# Minibinder design review: an Erythrobacteraceae response regulator

The target is a two-component response regulator from Erythrobacteraceae, possibly a single domain of it.

Target sequence: MKPRILLLEDEPLILMDLELSAEDLGCEPVLATRVDDALDVLEKDHDIAVAVLDFTLPENCNCIPVARELERRAVPYLLHSGDLDRLREAIRSLDAPIIPKPANGRTVIERAIGLIQREPQPT

Starting binder: MSSSSSSASRRREARRLRRYMRYLEKSRRDFERRYRSGELSVASAERLLSQLKSLKERLSRRPGLPEALEMVKEFIKEVEEAYEKLKQ

The predicted pose of the binder on its target:
């Protein structure tokens, strides 16, 4: 089975780049554009292997509730965020790798894959 | 054999194409609004071009998304024209 990767991102072009990059790198992307959507995915999908979280989301929402749920499940994740200086204290408590925006989608997915496996596993 | 699976796969691909076309159309309208209102910076145009060129490369390797590829090509031309005018 391909590793399933949760992509929480609301910017359309970034999300497309991440989705296509995940597929190119042998992952099955699972898309969410809002915190509520990501939480619904996690409730229903126990096979998420890794996640890429945009920290700042529309309407002054942030990814912390999603990160907490991933931590509870021992699912690794990384943060793909802008505005890191202002958010540094909140992000530090999460203990996850951070990739500042802008970043190439392939690079982001490669980094995320590195959190779960060193080579593909057949299923 | 897998005609049922193949049919489901084709429907999933069609939904993805429609989603991508909506994403691209929304992004294109947002770009045009910002450019006409004077809110588009040189740096923002450069970033948008970089994103679109990366997408073009990924879409060019895939036979199932030709309409999205053509939209991205058109979008790149528009942003290049705007970028050149912004540098003046």
């Amino acid at each position: 089975m391909k590793p399933r990767i949760l992509l929480l991102e609301d910017e359309p072009l970034i999300l497309m780049d991440l989705e296509l990059s995940a597929e190119d790198l042998g992952c099955e992307p699972v898309l969410a554009t809002r915190v509520d959507d990501a939480l619904d995915v996690l409730e229903k999908d126990h096979d998420i292997a890794v996640a890429v979280l945009d920290f700042t989301l529309p309407e002054n929402c942030n990814c912390i509730p999603v990160a907490r749920e991933l931590e509870r499940r021992a699912v690794p994740y990384l943060l793909h965020s802008g505005d890191l200086d202002r958010l540094r204290e909140a992000i530090r408590s999460l203990d996850a790798p951070i990739i500042p925006k802008p970043a190439n989608g392939r690079t982001v997915i490669e980094r995320a894959i590195g959190l779960i496996q060193r080579e593909p596993q057949p299923t | 054999m897998s005609s049922s699976s193949s049919s489901a796969s084709r429907r999933r691909e069609a939904r993805r194409l429609r989603r991508y076309m909506r994403y691209l159309e929304k992004s294109r309208r947002d770009f045009e609004r910002r450019y006409r209102s004077g809110e588009l910076s040189v740096a923002s145009a450069e970033r948008l071009l970089s994103q679109l060129k990366s997408l073009k490369e990924r879409l060019s390797r895939r036979p199932g998304l030709p309409e999205a590829l053509e939209m991205v090509k058109e979008f790149i031309k528009e942003v290049e024209e705007a970028y050149e005018k912004l540098k003046q």

Every structure and binding outcome here is computed, and none is measured.

## The helical face around target M16 and D17

The binder replacements R19S and L55R are evaluated together, and the predicted call is strongly unfavorable. In the baseline, initially the starting binder, R19 on helix 1 forms a salt bridge with target E19, while L55 on helix 2 rests against target M16 and D17. The mutant cannot be placed reliably. Serine is too short for that bridge and arginine brings charge to a partly nonpolar site, so either could be responsible.

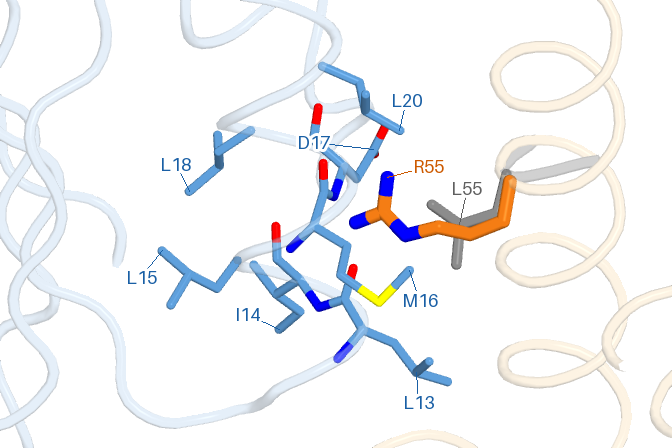
L55R is overlaid on the baseline pose near target M16 and D17, with the old side chain gray, the new one orange and target residues blue. Only one of the repeated predictions is pictured each time, with dashes for its possible hydrogen bonds; the discussion ignores those that don't recur across predictions.

With L55W and R58Y, the expected outcome for binding is a steep decline. Binder R58, on helix 2, normally pairs with target D17 and D24, hydrogen-bonds to S21 and lies against L20. The mutant has no dependable pose. The two rings may crowd this face, and tyrosine cannot supply the lost positive charge.

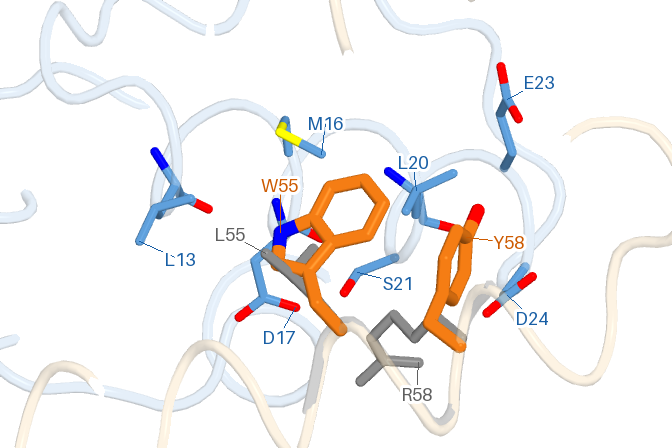
R58Y and L55W are overlaid on the baseline pose beside target M16, D17, L20 and D24.

## Binder position 20 and the acidic edge

Variant Y20R with R62Y shows a predicted loss in affinity. Binder Y20, on helix 1, covers target M16, E19 and L20 and hydrogen-bonds to E19. Arginine keeps M16 and bridges to target E19 and E23, but leaves L20. In the binder's loop, R62 had gripped target L20, including its backbone, and paired with E23 and D24; tyrosine offers only a hydrogen bond to D24. Binder L59 also leaves target L20, suggesting that the new salt bridges do not repay uncovering this leucine.

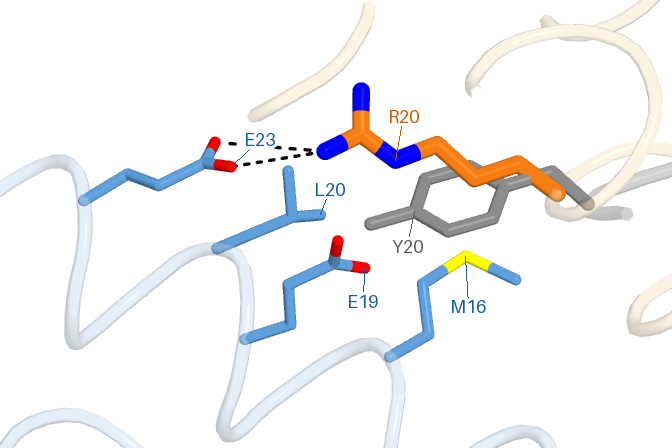
Y20R is shown with target M16, E19, L20 and E23.

Between the baseline and the R19E, Y20R mutant, the better predicted binder is the baseline. The arginine at 20 again reaches target E19 and E23 but not L20. The glutamate at 19 finds no stable partner, plausibly repelled by target E19, and binder Y23 slips off target M16.

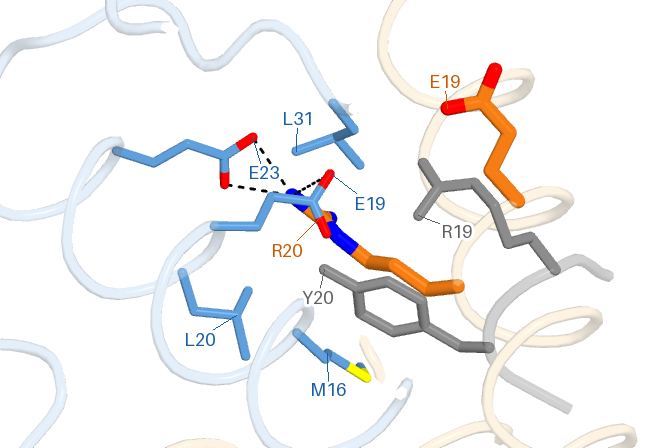
Y20R and R19E are shown near target M16, E19 and E23.

The modelled effect of Y20N with S27I is highly detrimental. Of the tyrosine's partners, asparagine retains only target M16. Further along helix 1, isoleucine keeps the serine's contact with target L13 and adds P12. Binder Q51 picks up target E11 and L13, while binder R47 leaves P102. The added contacts probably cannot make up for the missing ring.

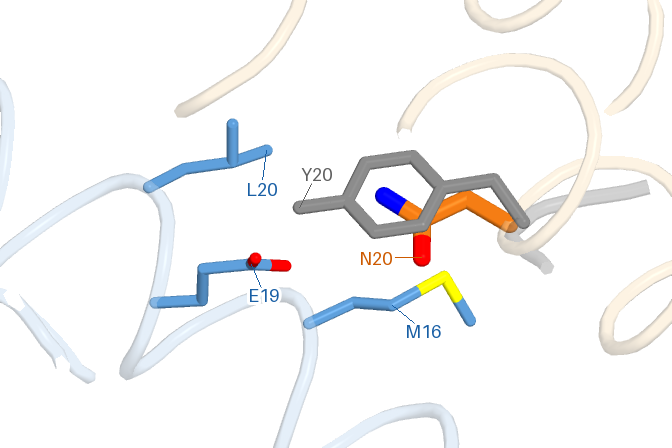
Y20N is shown beside target M16, E19 and L20.

Y20H with R47F is annotated as roughly neutral for predicted affinity, and the baseline stays. Histidine no longer reaches target L20, but preserves the packing on M16 and E19 and the hydrogen bond to E19. Phenylalanine on helix 2 meets target P102 as the arginine did. A polar ring seems an adequate substitute at 20, although new contacts elsewhere, such as binder R19 with target L31, may hide a cost.

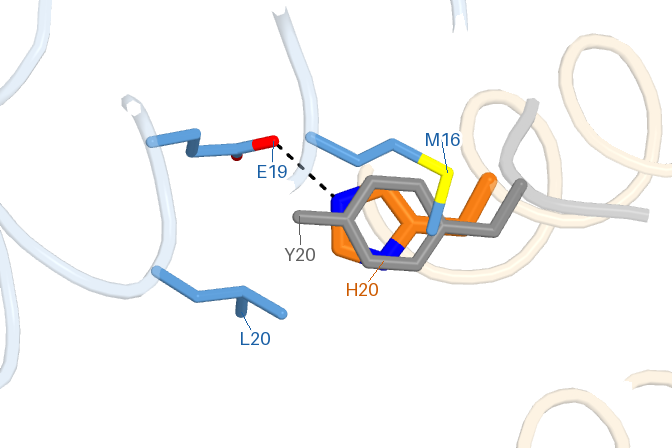
Y20H is shown against target M16, E19 and L20.

For Y20N with R62E, the predicted call is strongly unfavorable. Asparagine touches target M16 and this time hydrogen-bonds to E19, so that bond alone appears insufficient. Glutamate at 62 gives up all of the arginine's interactions and sets a negative charge near target D24, a likely source of repulsion.

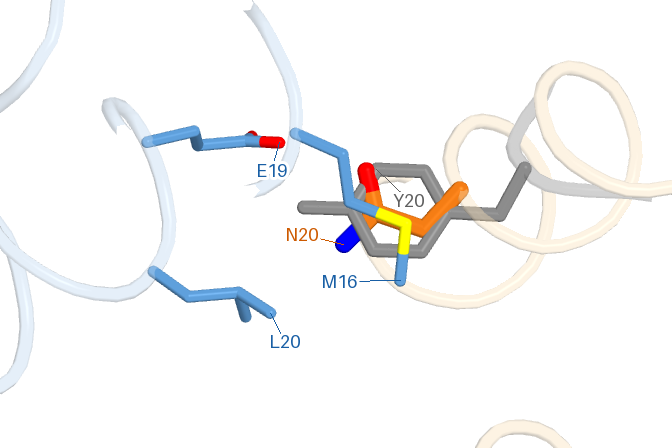
Y20N is shown among target M16, E19 and L20.

R19Q and Y20D are introduced together, and the expected outcome is a sharp decline in binding. No reliable pose emerges. Both original side chains engage target E19, and trading a cation and a ring for an amide and a short acid plausibly makes this spot repulsive.

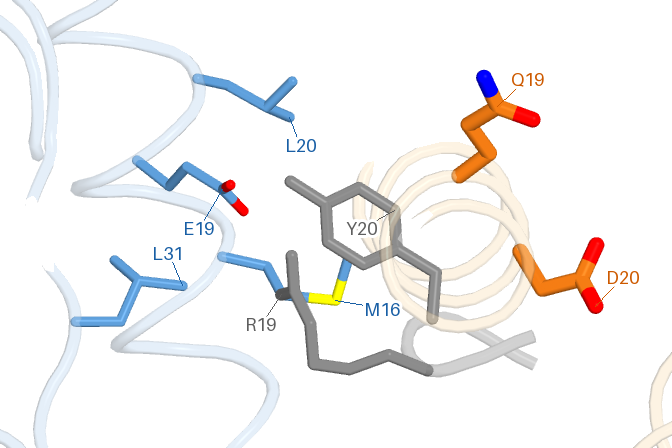
Y20D and R19Q are shown with target M16, E19, L20 and L31.

## Helix 2, the loop and the nonpolar patch

Variant R58E with R62H shows a computed loss in affinity. Neither new side chain holds on to the target, whereas the arginines had engaged its D17, E23 and D24. The binder shifts: its R16 moves to target L20 and D24, and its L24 leaves target M16. The two positive charges appear to help fix the binder's position.

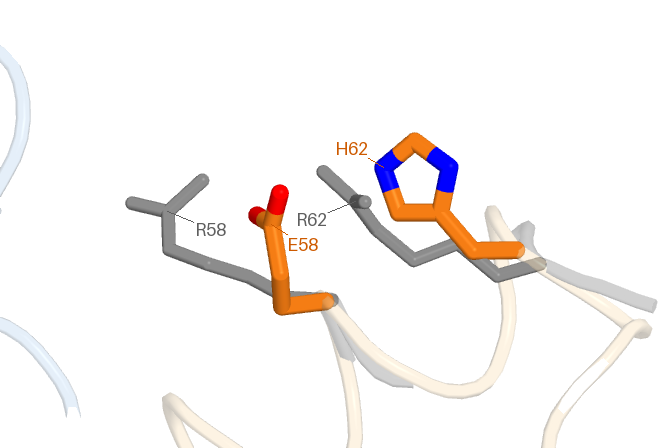
R58E and R62H are shown with the old binder overlaid on the new pose, and no target residue is near enough to be drawn.

Between the baseline and the R19F, L24S mutant, the baseline is predicted to bind far better. The mutant's placement is uncertain. Phenylalanine cannot form the salt bridge to target E19, and serine at 24, on helix 1, removes much of a side chain that sat against target M16. Either loss could matter.

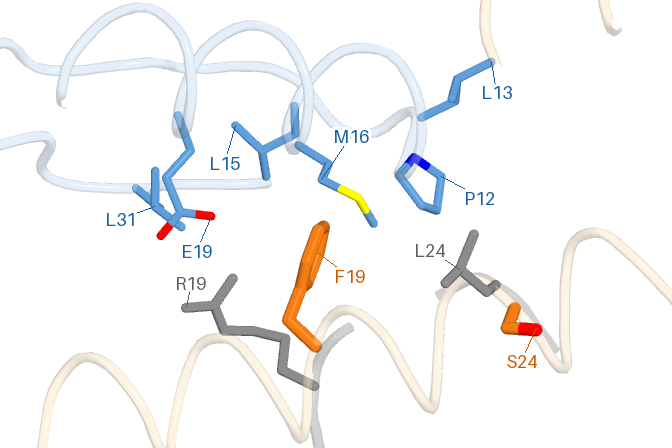
R19F and L24S are shown near target L13, M16, E19 and L31.

The predicted effect of Y23L with L55H is detrimental. Leucine at 23, on helix 1, keeps the tyrosine's partners, target P12 and M16. Histidine at 55 keeps target M16 and D17 and adds L13, including a backbone hydrogen bond. However, binder Y20 loses its bond to target E19, and binder L59 and R47 leave target L20 and P102. Local gains may be unsettling the wider fit.

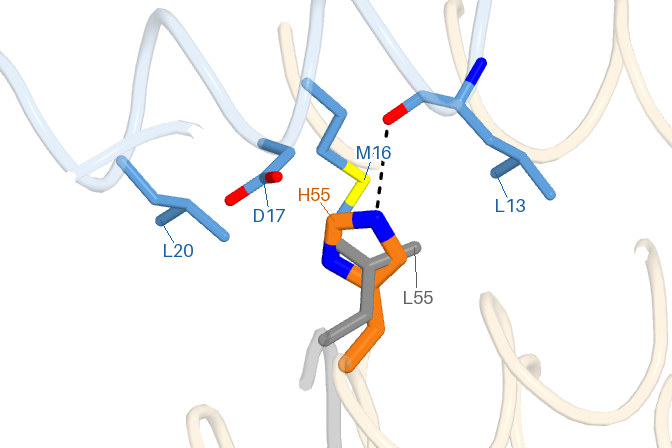
L55H is shown beside target L13, M16, D17 and L20.

## Helix 1 opposite target E19 and E23

R16K with Y20L is annotated as reducing predicted affinity. Binder R16 bridges target E19 and E23, while lysine reaches only E23. Leucine at 20 touches just target M16. Both replacements thus abandon target E19, and hydrophobicity alone seems a poor substitute for the tyrosine.

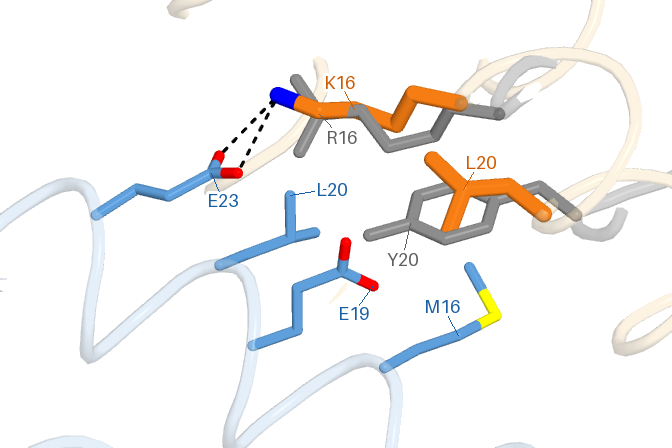
Y20L and R16K are shown with target M16, E19, L20 and E23.

For R16Q with E25A, the predicted call is favorable, and this mutant becomes the baseline. Glutamine exchanges the arginine's salt bridges for a hydrogen bond to target E23, and binder R19 gains contact with target L31. Position 25 has no lasting target contact before or after. The contacts do not explain the gain; alanine might stabilize helix 1, but neither replacement is tested alone.

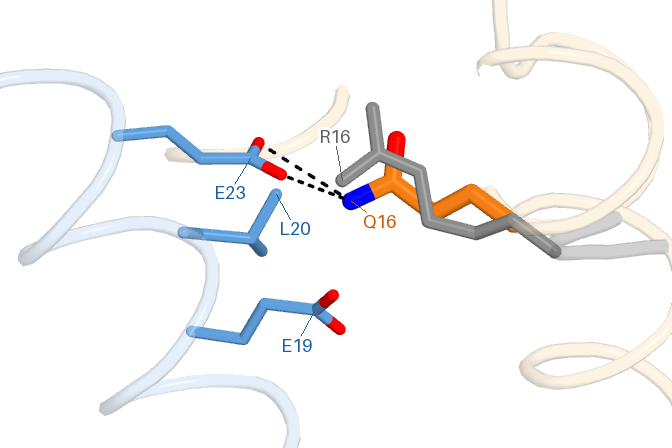
R16Q is shown near target E19, L20 and E23.

When Q16N and R19N are added, the expected outcome is a decline in binding. Asparagine at 16 still hydrogen-bonds to target E23. At 19 it only grazes target E19 and L31, forfeiting the salt bridge, and binder Y20 loses its bond to E19. The weaker hold on that glutamate is the likelier cause.

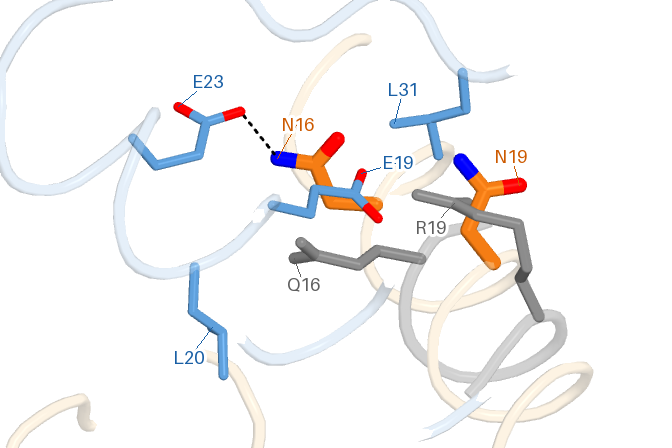
Q16N and R19N are shown with target E19, L20, E23 and L31.

## Around target L20 and M16

Variant L24K with R62F shows a large predicted loss in affinity. It yields no trustworthy pose. Lysine puts charge where leucine met target M16, and phenylalanine, though suited to target L20, cannot reproduce the arginine's salt bridges to E23 and D24.

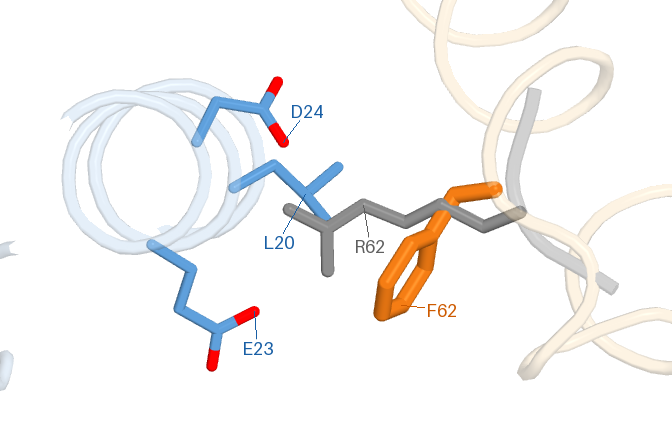
R62F is overlaid on the baseline pose beside target L20, E23 and D24.

Between the baseline and the R58K, L59M mutant, the better predicted binder is the mutant, which is carried forward. Lysine keeps the salt bridge to target D17, the hydrogen bond to S21 and the contact with L20; it gives up D24 and gains a hydrogen bond to N104. Methionine rests on target L20, as leucine did. The slimmer cation may fit better, or the flexible methionine may pack better, and the two cannot be separated.

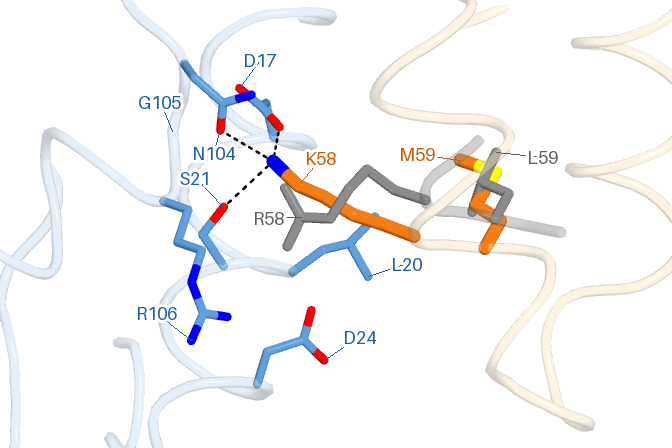
R58K and L59M are shown with target D17, L20, S21, D24 and N104.

The modelled effect of R19H with Y23M is highly detrimental, so neither is kept. Histidine loses the salt bridge to target E19 and finds no steady alternative. Methionine retains target P12 and M16 but misses L15, which the tyrosine touches in this baseline. Shorter reach at 19 and narrower coverage at 23 could both contribute.

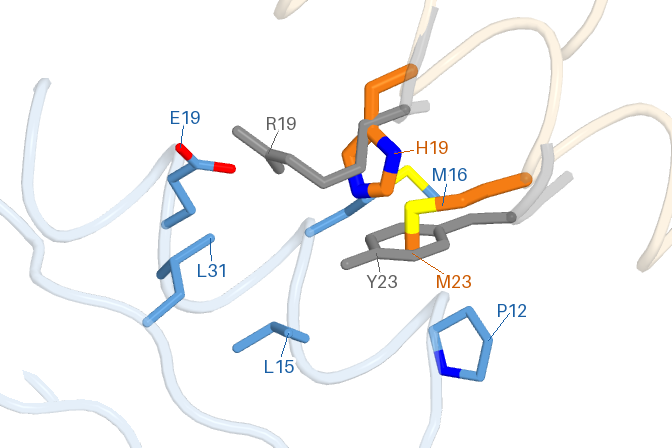
Y23M and R19H are shown near target P12, L15, M16 and E19.

## The interface as a whole

The best design carries R16Q, E25A, R58K and L59M. It is predicted to bind far better than the starting binder, with a confidently modelled interface.

Best design: MSSSSSSASRRREARQLRRYMRYLAKSRRDFERRYRSGELSVASAERLLSQLKSLKEKMSRRPGLPEALEMVKEFIKEVEEAYEKLKQ

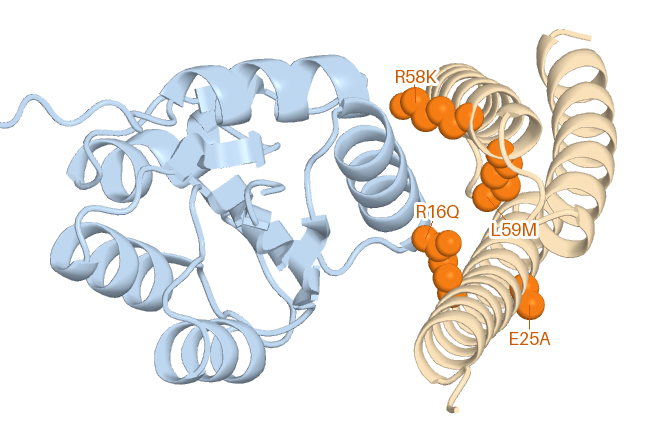
The whole final complex shows the target in pale blue, the binder in pale orange and the changed side chains as orange spheres.

Because every mutant pairs two replacements, preferences at single positions remain inferences. The predictions favor covering the target's nonpolar stripe of P12, L13, M16 and L20 with binder Y20, Y23, L24, L55 and M59. Position 20 appears to need a ring that can hydrogen-bond to target E19: tyrosine, or perhaps histidine.

Along the acidic border, they favor binder R19 opposite target E19, K58 opposite D17, and R62 opposite E23 and D24. Every mutant that replaces R19 or R62 fares worse. Positive charge is not needed everywhere, since neutral Q16 serves opposite target E19 and E23.

The predictions argue against acids at binder positions 19, 20, 58 and 62, charged or polar replacements for L24 and L55, and bulky rings at 55 and 58. Extra local contacts are not enough when the hold on target E19 or L20 weakens.